# Fitting a nanobody to a helical face of a STAS domain protein

The site on this STAS domain-containing protein from Bacillaceae posed a mixed chemical problem. Its helices displayed leucines and isoleucines right beside arginines and other polar residues, so a binder had to cover greasy surface without stranding charged groups away from water. All structures and binding effects described here were inferred by computation, not observed.

Target sequence: MKKYDINIVNDKNTIEIEVRGSFEEEDVQNFVRDYQSAVSAVNVEDFTLEVDCTNMDILRQEMIPQLENSFKMYKESGFNIVQFNTKSNAILKLQLHRLARNVGMKNAKIVEV

Starting nanobody (VHH, 124 residues): QVQLVESGGGLVQAGGSLRLSCAASGFTFDDYIPAWFRRAPGKEREFVAAIDTGDGETFYTDSVKGRFTISRDHAKNTVSLQMNSLRPEDTAVYYCAALPDGWFGVLDLDRAYWGQGTRVTVSA

Co-folded model of the target and the binder:
């Protein structure tokens, strides 16, 4: 079963990402390929990257290096806004806030949905 | 000796206010994320508020947003929780915590420093 979706929504100027489980090495490779394909298809400076974090729990230590790599990739792509959508989970929001700052993602927004 | 000492708890009527304070000794909050947690009778300890020492951004559990304000006094090495518009469901033991500022900002509660707690009782 596919563990993520990446969708270009042109009428919203948005790329939407949903993650549905823990990534193995193959999932990481597939995700990076599909992400780069989506970014190549749009003018990212006009786009929002919207990452669905509504099903995420508090982050564990073993997840963080991989997540940091994803955050670096999001930052380097040059989106207008990188938006992380969460449920009411203040510790997760704090964890995402600090990770975004740590990689220098100044255009990050964490939005409770 | 690493120590966190809470003060300011007590009995208050619904709609009232209390200000909790937490003093750190043996370390400085510069290297940790100050936070407040609480434990209501018969429940697990839950997150209340934290302040990110890097940029001063604050985080609150939904049930206290707009009523509670976390703040830090760098010079006094203290963190405070101003609790306004208190409700009976805010009744709990409130714990000060210092959360590790590790690599990548991931917080592991098993490595947190904890105070002994201060009791807040809100009567109807």
């Amino acid at each position: 079963m596919k563990k993520y979706d990446i969708n270009i929504v042109n009428d919203k100027n948005t790329i939407e990402i949903e993650v549905r489980g823990s990534f193995e090495e193959e999932d990481v490779q597939n995700f990076v390929r599909d992400y780069q394909s989506a970014v190549s298809a749009v003018n990212v400076e006009d786009f929002t990257l919207e990452v669905d974090c509504t099903n995420m729990d508090i982050l564990r230590q073993e997840m963080i290096p991989q997540l940091e790599n994803s955050f670096k990739m999001y930052k380097e792509s040059g989106f207008n806004i990188v938006q992380f959508n969460t449920k009411s989970n203040a510790i997760l929001k704090l964890q995402l806030h600090r990770l975004a700052r740590n990689v220098g993602m100044k255009n990050a927004k964490i939005v409770e949905v | 000796q690493v120590q966190l000492v809470e003060s300011g708890g007590g009995l208050v009527q619904a709609g009232g206010s209390l200000r909790l304070s937490c003093a750190a000794s043996g370390f400085t909050f510069d290297d940790y994320i100050p936070a407040w947690f609480r434990r209501a009778p018969g429940k697990e300890r839950e997150f209340v508020a934290a302040i990110d020492t890097g940029d001063g951004e604050t985080f609150y559990t939904d049930s206290v947003k707009g009523r509670f304000t976390i703040s830090r006094d760098h010079a006094k090495n203290t963190v405070s929780l101003q609790m306004n518009s208190l409700r009976p469901e805010d009744t709990a033991v409130y714990y000060c915590a210092a959360l590790p500022d590790g690599w990548f900002g991931v917080l592991d509660l098993d490595r947190a420093y904890w105070g002994q707690g201060t009791r807040v009782t809100v009567s109807a």

Residues were numbered sequentially along each chain, not by an antibody scheme. At the start, the binder's CDR2 faced target Lys93, Leu94, His97, Arg98 and Arg101, its CDR3 reached toward target Ile64 and Glu68, and its framework Phe37 and Phe47 lay against target Ile91. This design was the first running best.

## Step 1: D55F + F59M

What D55F + F59M did, basically, was reduce predicted binding. Binder Asp55 had formed a hydrogen bond with target His97 and a salt bridge with Arg101, whereas Phe55 merely rested against target Arg98 and Arg101. Binder Met59 kept Phe59's contact with target Leu94 but lost Lys93 and His97. Either the missing charge or the missing ring could have been responsible. Neither change was kept.

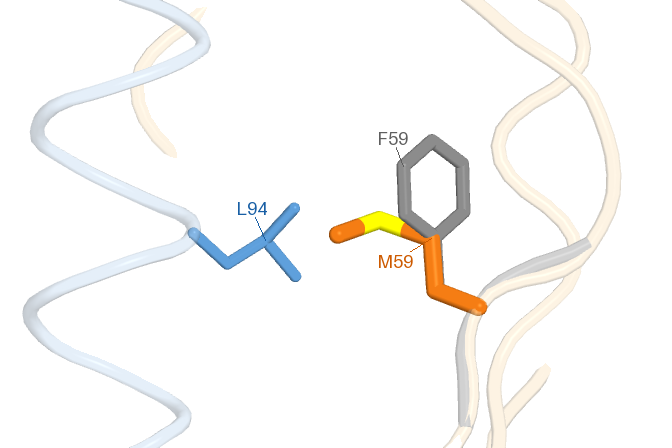
F59M beside target Leu94, with the old binder laid onto the new pose and, as in all close-ups, the old side chain gray, the new one orange and target residues blue. Throughout, dashed lines are the polar contacts of just the one model drawn; only those that persist from model to model count as bonds in the text.

## Step 2: I33E + F59L

Predicted binding after I33E + F59L: greatly reduced. Binder Ile33 had leaned on target Arg98, and binder Phe59 had covered target Lys93, Leu94 and His97. A glutamate near an arginine looked reasonable, but the variant could not be placed reliably, so its contacts were unknown. The starting design remained the running best.

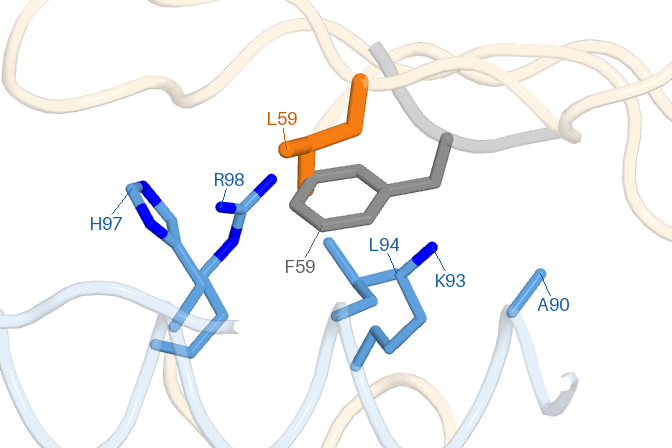
F59L among target Lys93, Leu94, His97 and Arg98.

## Step 3: D55L + E57D

In the D55L + E57D variant, the modelled interaction was weakened, and no dependable pose emerged. Leucine could not reproduce binder Asp55's polar bonds to target His97 and Arg101, and shortening binder Glu57 may have drawn it away from that histidine. Both changes were dropped.

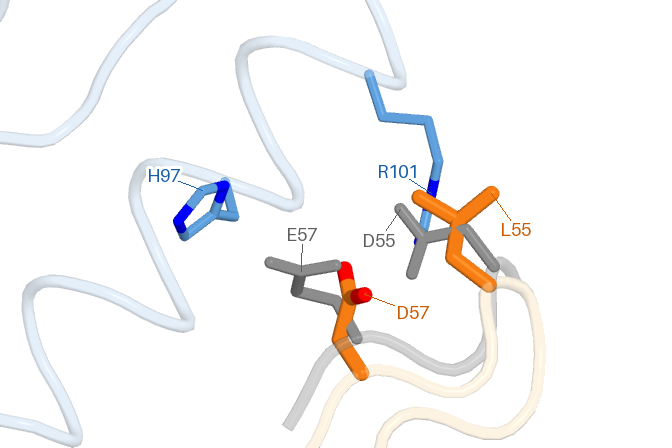
D55L + E57D near target His97 and Arg101.

## Step 4: D52W + D55Q

D52W + D55Q in the binder was expected to lower affinity sharply. Binder Asp52 had paired with target Arg98 and Arg101, and binder Asp55 with the latter. Removing both charges plausibly left those arginines poorly compensated, though there was no trustworthy pose to check. The starting design stayed.

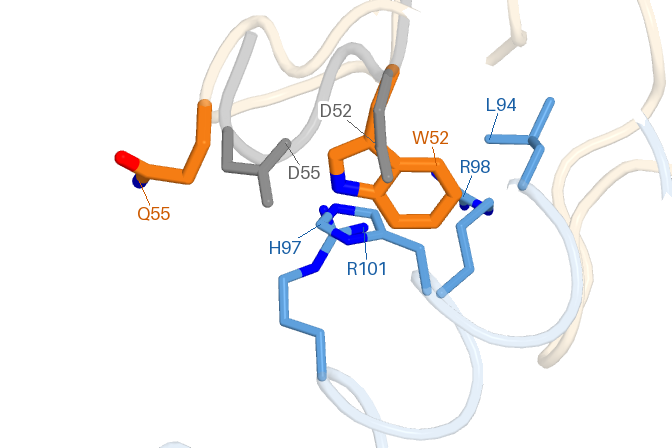
D52W + D55Q laid onto the earlier design's pose, with target Leu94, His97, Arg98 and Arg101.

## Step 5: G54A + F104S

With G54A + F104S, predicted binding improved. Binder Phe104 had rested on target Ile64 and Glu68. Ser104 gave up the isoleucine but hydrogen-bonded to the glutamate, whose carboxylate probably suited a hydroxyl better than a nonpolar ring. Binder Ala54, like the glycine before it, only grazed the target, while binder Asp52 gained contact with target Leu94. The effects could not be separated, and both changes entered the running best.

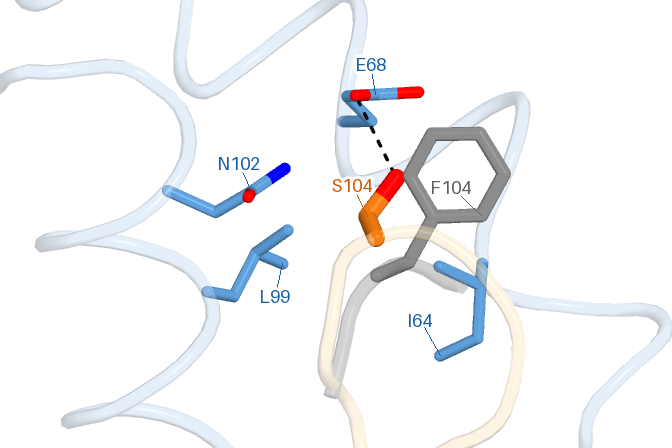
F104S with target Ile64, Glu68, Leu99 and Asn102.

## Step 6: D55R + G102S

What D55R + G102S did was cut predicted binding severely. The variant had no reliable pose. Binder Gly102 had only brushed target Gln61, but binder Asp55 had paired with target Arg101, so an arginine there likely turned attraction into repulsion. The changes were discarded.

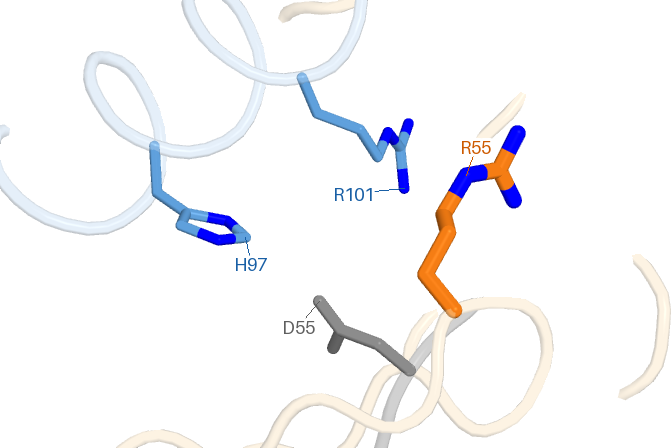
D55R next to target His97 and Arg101.

## Step 7: D55W + G105W

Computed binding after D55W + G105W: much reduced. Binder Trp55 lay against target Arg101 without the aspartate's polar bonds. Binder Gly105 had made a backbone hydrogen bond to target Arg98, whereas Trp105 found no lasting contact, perhaps for lack of room. The pose shifted, bringing binder Trp103 onto target Leu99 and Asn102 but breaking its backbone bond to Gln61. The step 5 design stood.

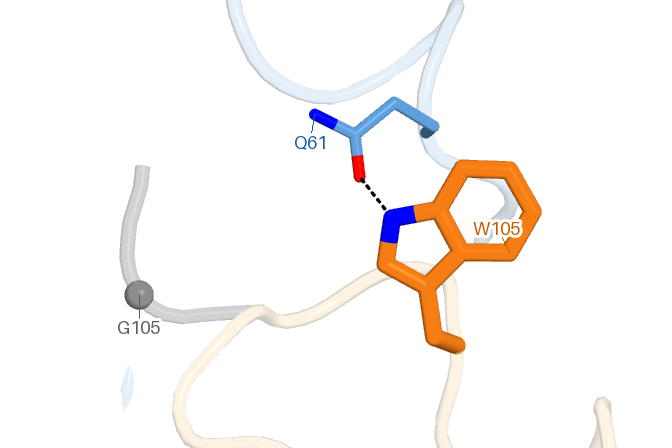
G105W and target Gln61, with the old binder laid onto the new pose.

## Step 8: D52W + G102H

In the D52W + G102H variant, the predicted interaction was greatly weakened. Binder Trp52 still touched target Arg98 and Arg101 but could not balance their charge, and binder His102 hardly reached the target. A new salt bridge from binder Glu57 to target Arg101 apparently did not make up the loss. Neither change was carried forward.

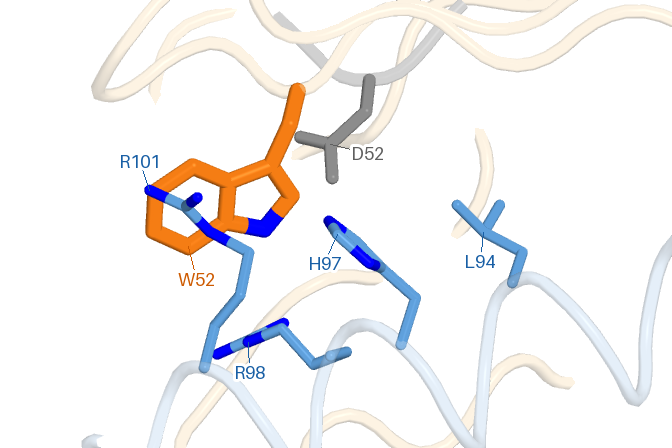
D52W with target Leu94, His97, Arg98 and Arg101.

## Step 9: E57N + D108L

E57N + D108L was expected to lower affinity. Locally, little seemed amiss: binder Asn57 gained a hydrogen bond to target His97, and binder Leu108 touched target Gln61 as the aspartate had. However, binder Trp103 and Val106 lost their backbone hydrogen bonds to that glutamine, suggesting a less well seated CDR3. The running best was unchanged.

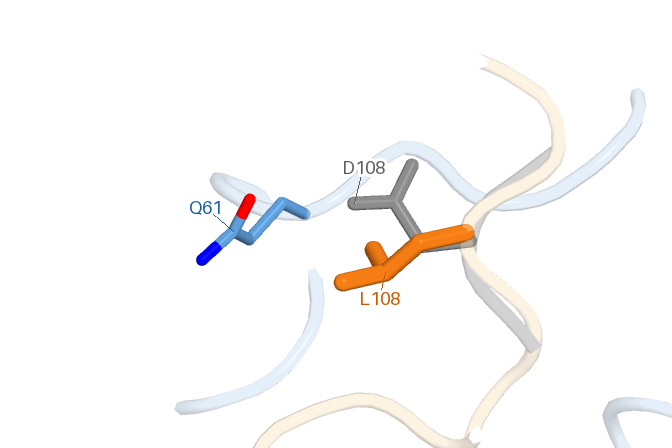
D108L beside target Gln61.

## Step 10: A50Y + D108T

With A50Y + D108T, predicted binding suffered badly. Binder Ala50 had sat just within reach of target Leu94, where a tyrosine may have been too bulky, and binder Asp108 had contacted target Gln61. Without a credible pose the cause remained uncertain, and the pair was set aside.

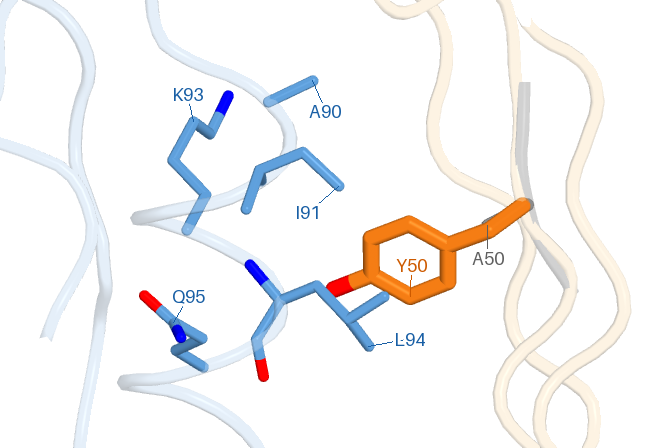
A50Y laid onto the earlier design's pose, near target Ile91, Leu94 and Gln95.

## Step 11: D55W + L109Y

What D55W + L109Y did, in the model, was reduce binding steeply. Binder Trp55 again traded polar bonds for simple contact with target Arg101. Binder Leu109 had nestled against target Ile58 and Ile91, a natural aliphatic match, while the larger Tyr109 held no consistent contact. Both losses may have counted, and neither change was retained.

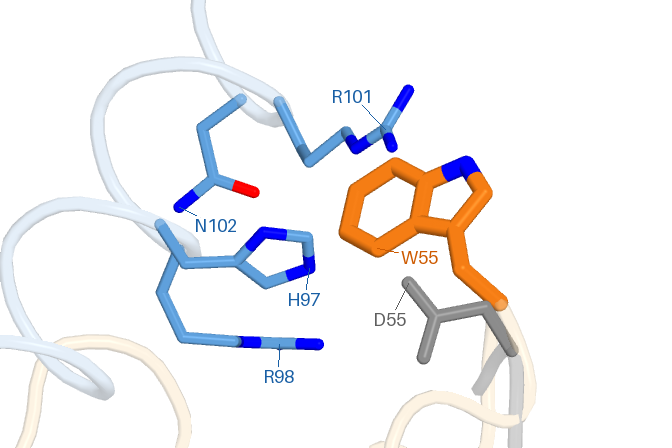
D55W with target His97, Arg98, Arg101 and Asn102.

## Step 12: W103F + V106A

Predicted binding after W103F + V106A: reduced. Binder Val106 had sat among target Leu59, Ile64, Gln95 and Leu99, and alanine, which only skimmed target Ile58, was probably too small for that mostly nonpolar patch. The pose moved, with binder Phe103 meeting target Leu94 instead of the tryptophan's partners, Gln61 and Ile64. The running best held.

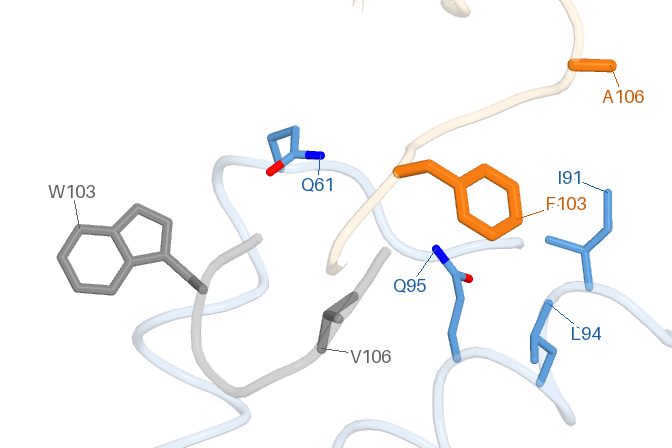
W103F + V106A near target Gln61, Ile91, Leu94 and Gln95, with the old binder laid onto the new pose.

## Step 13: D52S + D108I

In the D52S + D108I variant, the computed interaction was far weaker, with no convincing pose. Serine, unlike tryptophan, added no bulk at binder position 52, which pointed to lost charge near target Arg98 and Arg101 as the shared problem. Binder Ile108, replacing a neighbour of target Gln61, may also have contributed. Both were dropped.

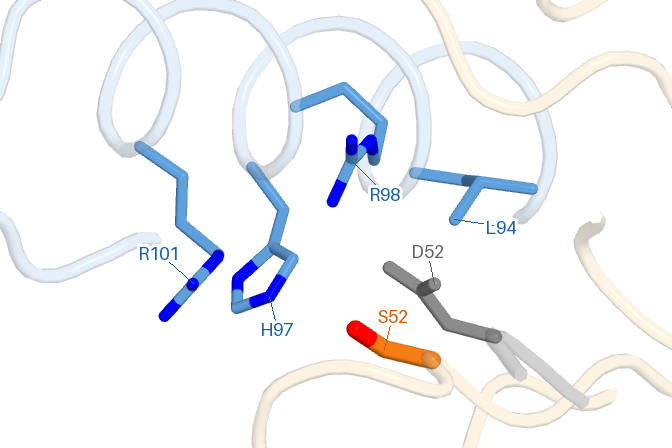
D52S with target Leu94, His97, Arg98 and Arg101.

## Step 14: D52Y + D108L

D52Y + D108L was expected to lower affinity greatly. Binder Tyr52 lay across target His97, Arg98 and Arg101 without the aspartate's salt bridges, and binder Leu108 lost steady contact with the target. CDR3 also shed hydrogen bonds to target Gln61 and Glu68. Aromatic contact again seemed a poor substitute for charge pairing, and the step 5 design remained.

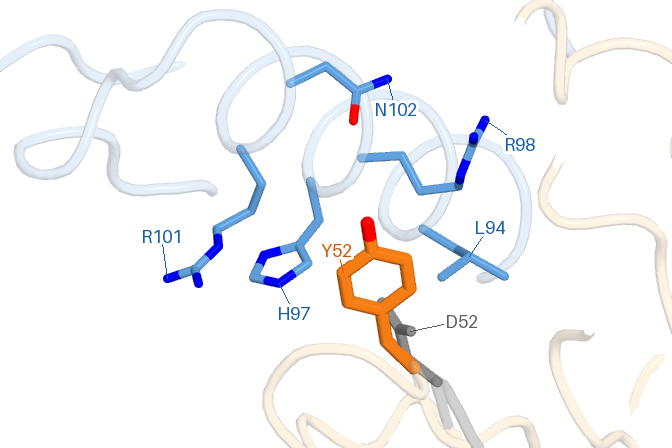
D52Y among target Leu94, His97, Arg98 and Arg101.

## Step 15: D101E + G105Q

With D101E + G105Q, modelled binding suffered. Binder Glu101 preserved the salt bridge to target Arg98, but binder Gln105 lost glycine's backbone bond to that arginine, and binder Asp52 no longer rested against it. As in step 7, the loop may have needed glycine's small size or flexibility. The changes were not adopted.

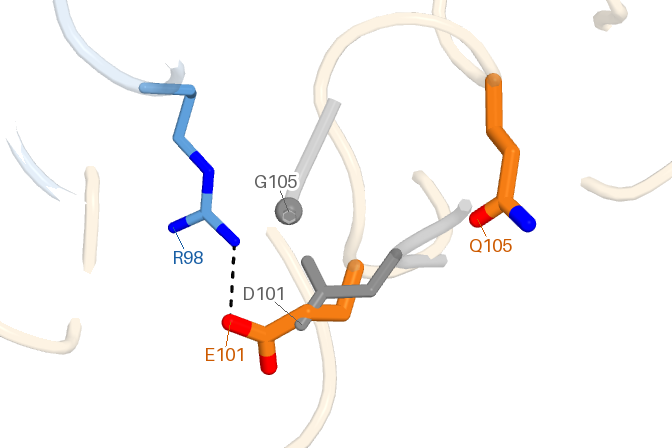
D101E + G105Q and target Arg98, with the old binder laid onto the new pose.

## Step 16: I33Q + A50G

What I33Q + A50G did, basically, was boost predicted binding. Binder Gln33 lay against target Arg98 as isoleucine had, binder Gly50 gave up a marginal touch on target Leu94, and binder Asp52 gained contact with target His97. A polar amide may have been a better neighbour for the arginine, but the contacts did not clearly explain the gain. Both changes joined the running best.

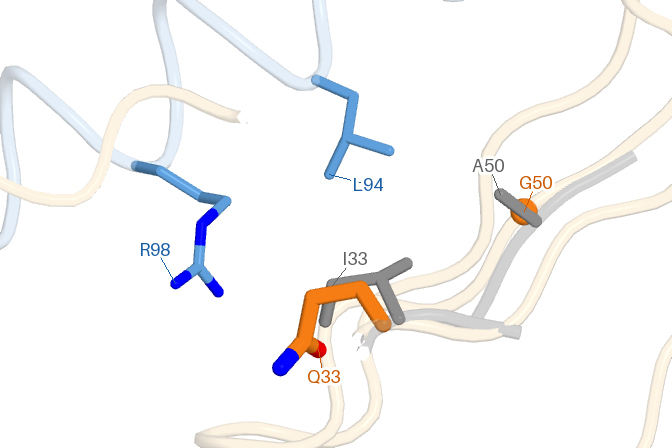
I33Q + A50G with target Leu94 and Arg98.

## Step 17: W103N + L107V

Predicted binding after W103N + L107V: improved. Binder Asn103 gave up tryptophan's contacts with target Pro65 and Glu68, kept those with Ile64 and Gln61, and added a hydrogen bond to the Gln61 backbone. Binder Val107 retained a backbone bond to target Gln95 and settled against that residue instead of Leu94 and Arg98. Binder Gln33 now hydrogen-bonded to target Arg98, possibly using room the leucine had vacated. The pair was carried forward together.

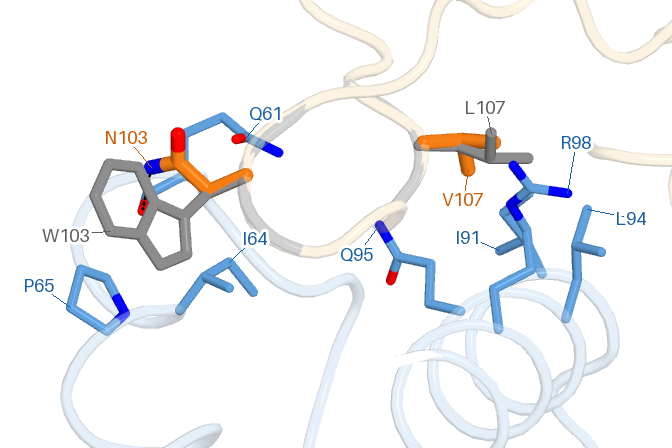
W103N + L107V with target Gln61, Ile64, Pro65, Leu94, Gln95 and Arg98.

## The resulting design

The step 17 design was the best overall. It carried I33Q + A50G + G54A + W103N + F104S + L107V, had a confidently modelled interface, and was predicted to bind far better than the start.

Final sequence: QVQLVESGGGLVQAGGSLRLSCAASGFTFDDYQPAWFRRAPGKEREFVAGIDTADGETFYTDSVKGRFTISRDHAKNTVSLQMNSLRPEDTAVYYCAALPDGNSGVVDLDRAYWGQGTRVTVSA

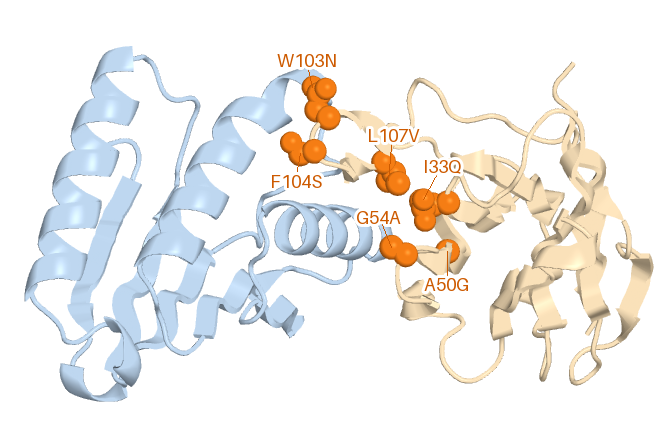
The whole final complex, with the target pale blue, the binder pale orange and side chains that differ from the start as orange spheres.

## What this target wanted from a binder

The predictions favored acidic side chains facing target Arg98 and Arg101, supplied by binder Asp52, Asp55 and Asp101. They favored nonpolar groups over the greasy patches: binder Phe47 on target Ala90 and Ile91, binder Phe59 on target Leu94, binder Val106 among target Leu59, Ile64 and Leu99, and binder Leu109 on target Ile58. Around these, they favored modest hydrogen-bonding side chains, with binder Gln33, Asn103 and Ser104 meeting target Arg98, Gln61 and Glu68 respectively. Binder Gly105, Val106 and Val107 tied the CDR3 backbone to target Arg98, Gln61 and Gln95.

The predictions disfavored every variant that replaced binder Asp52, Asp55, Phe59, Gly105 or Asp108, as well as those that put a large ring at binder position 50 or 109 or shrank Val106. Because changes always came in pairs, these preferences for single positions remained inferences. On the whole, matched charges and a closely seated CDR3 were favored over added bulk.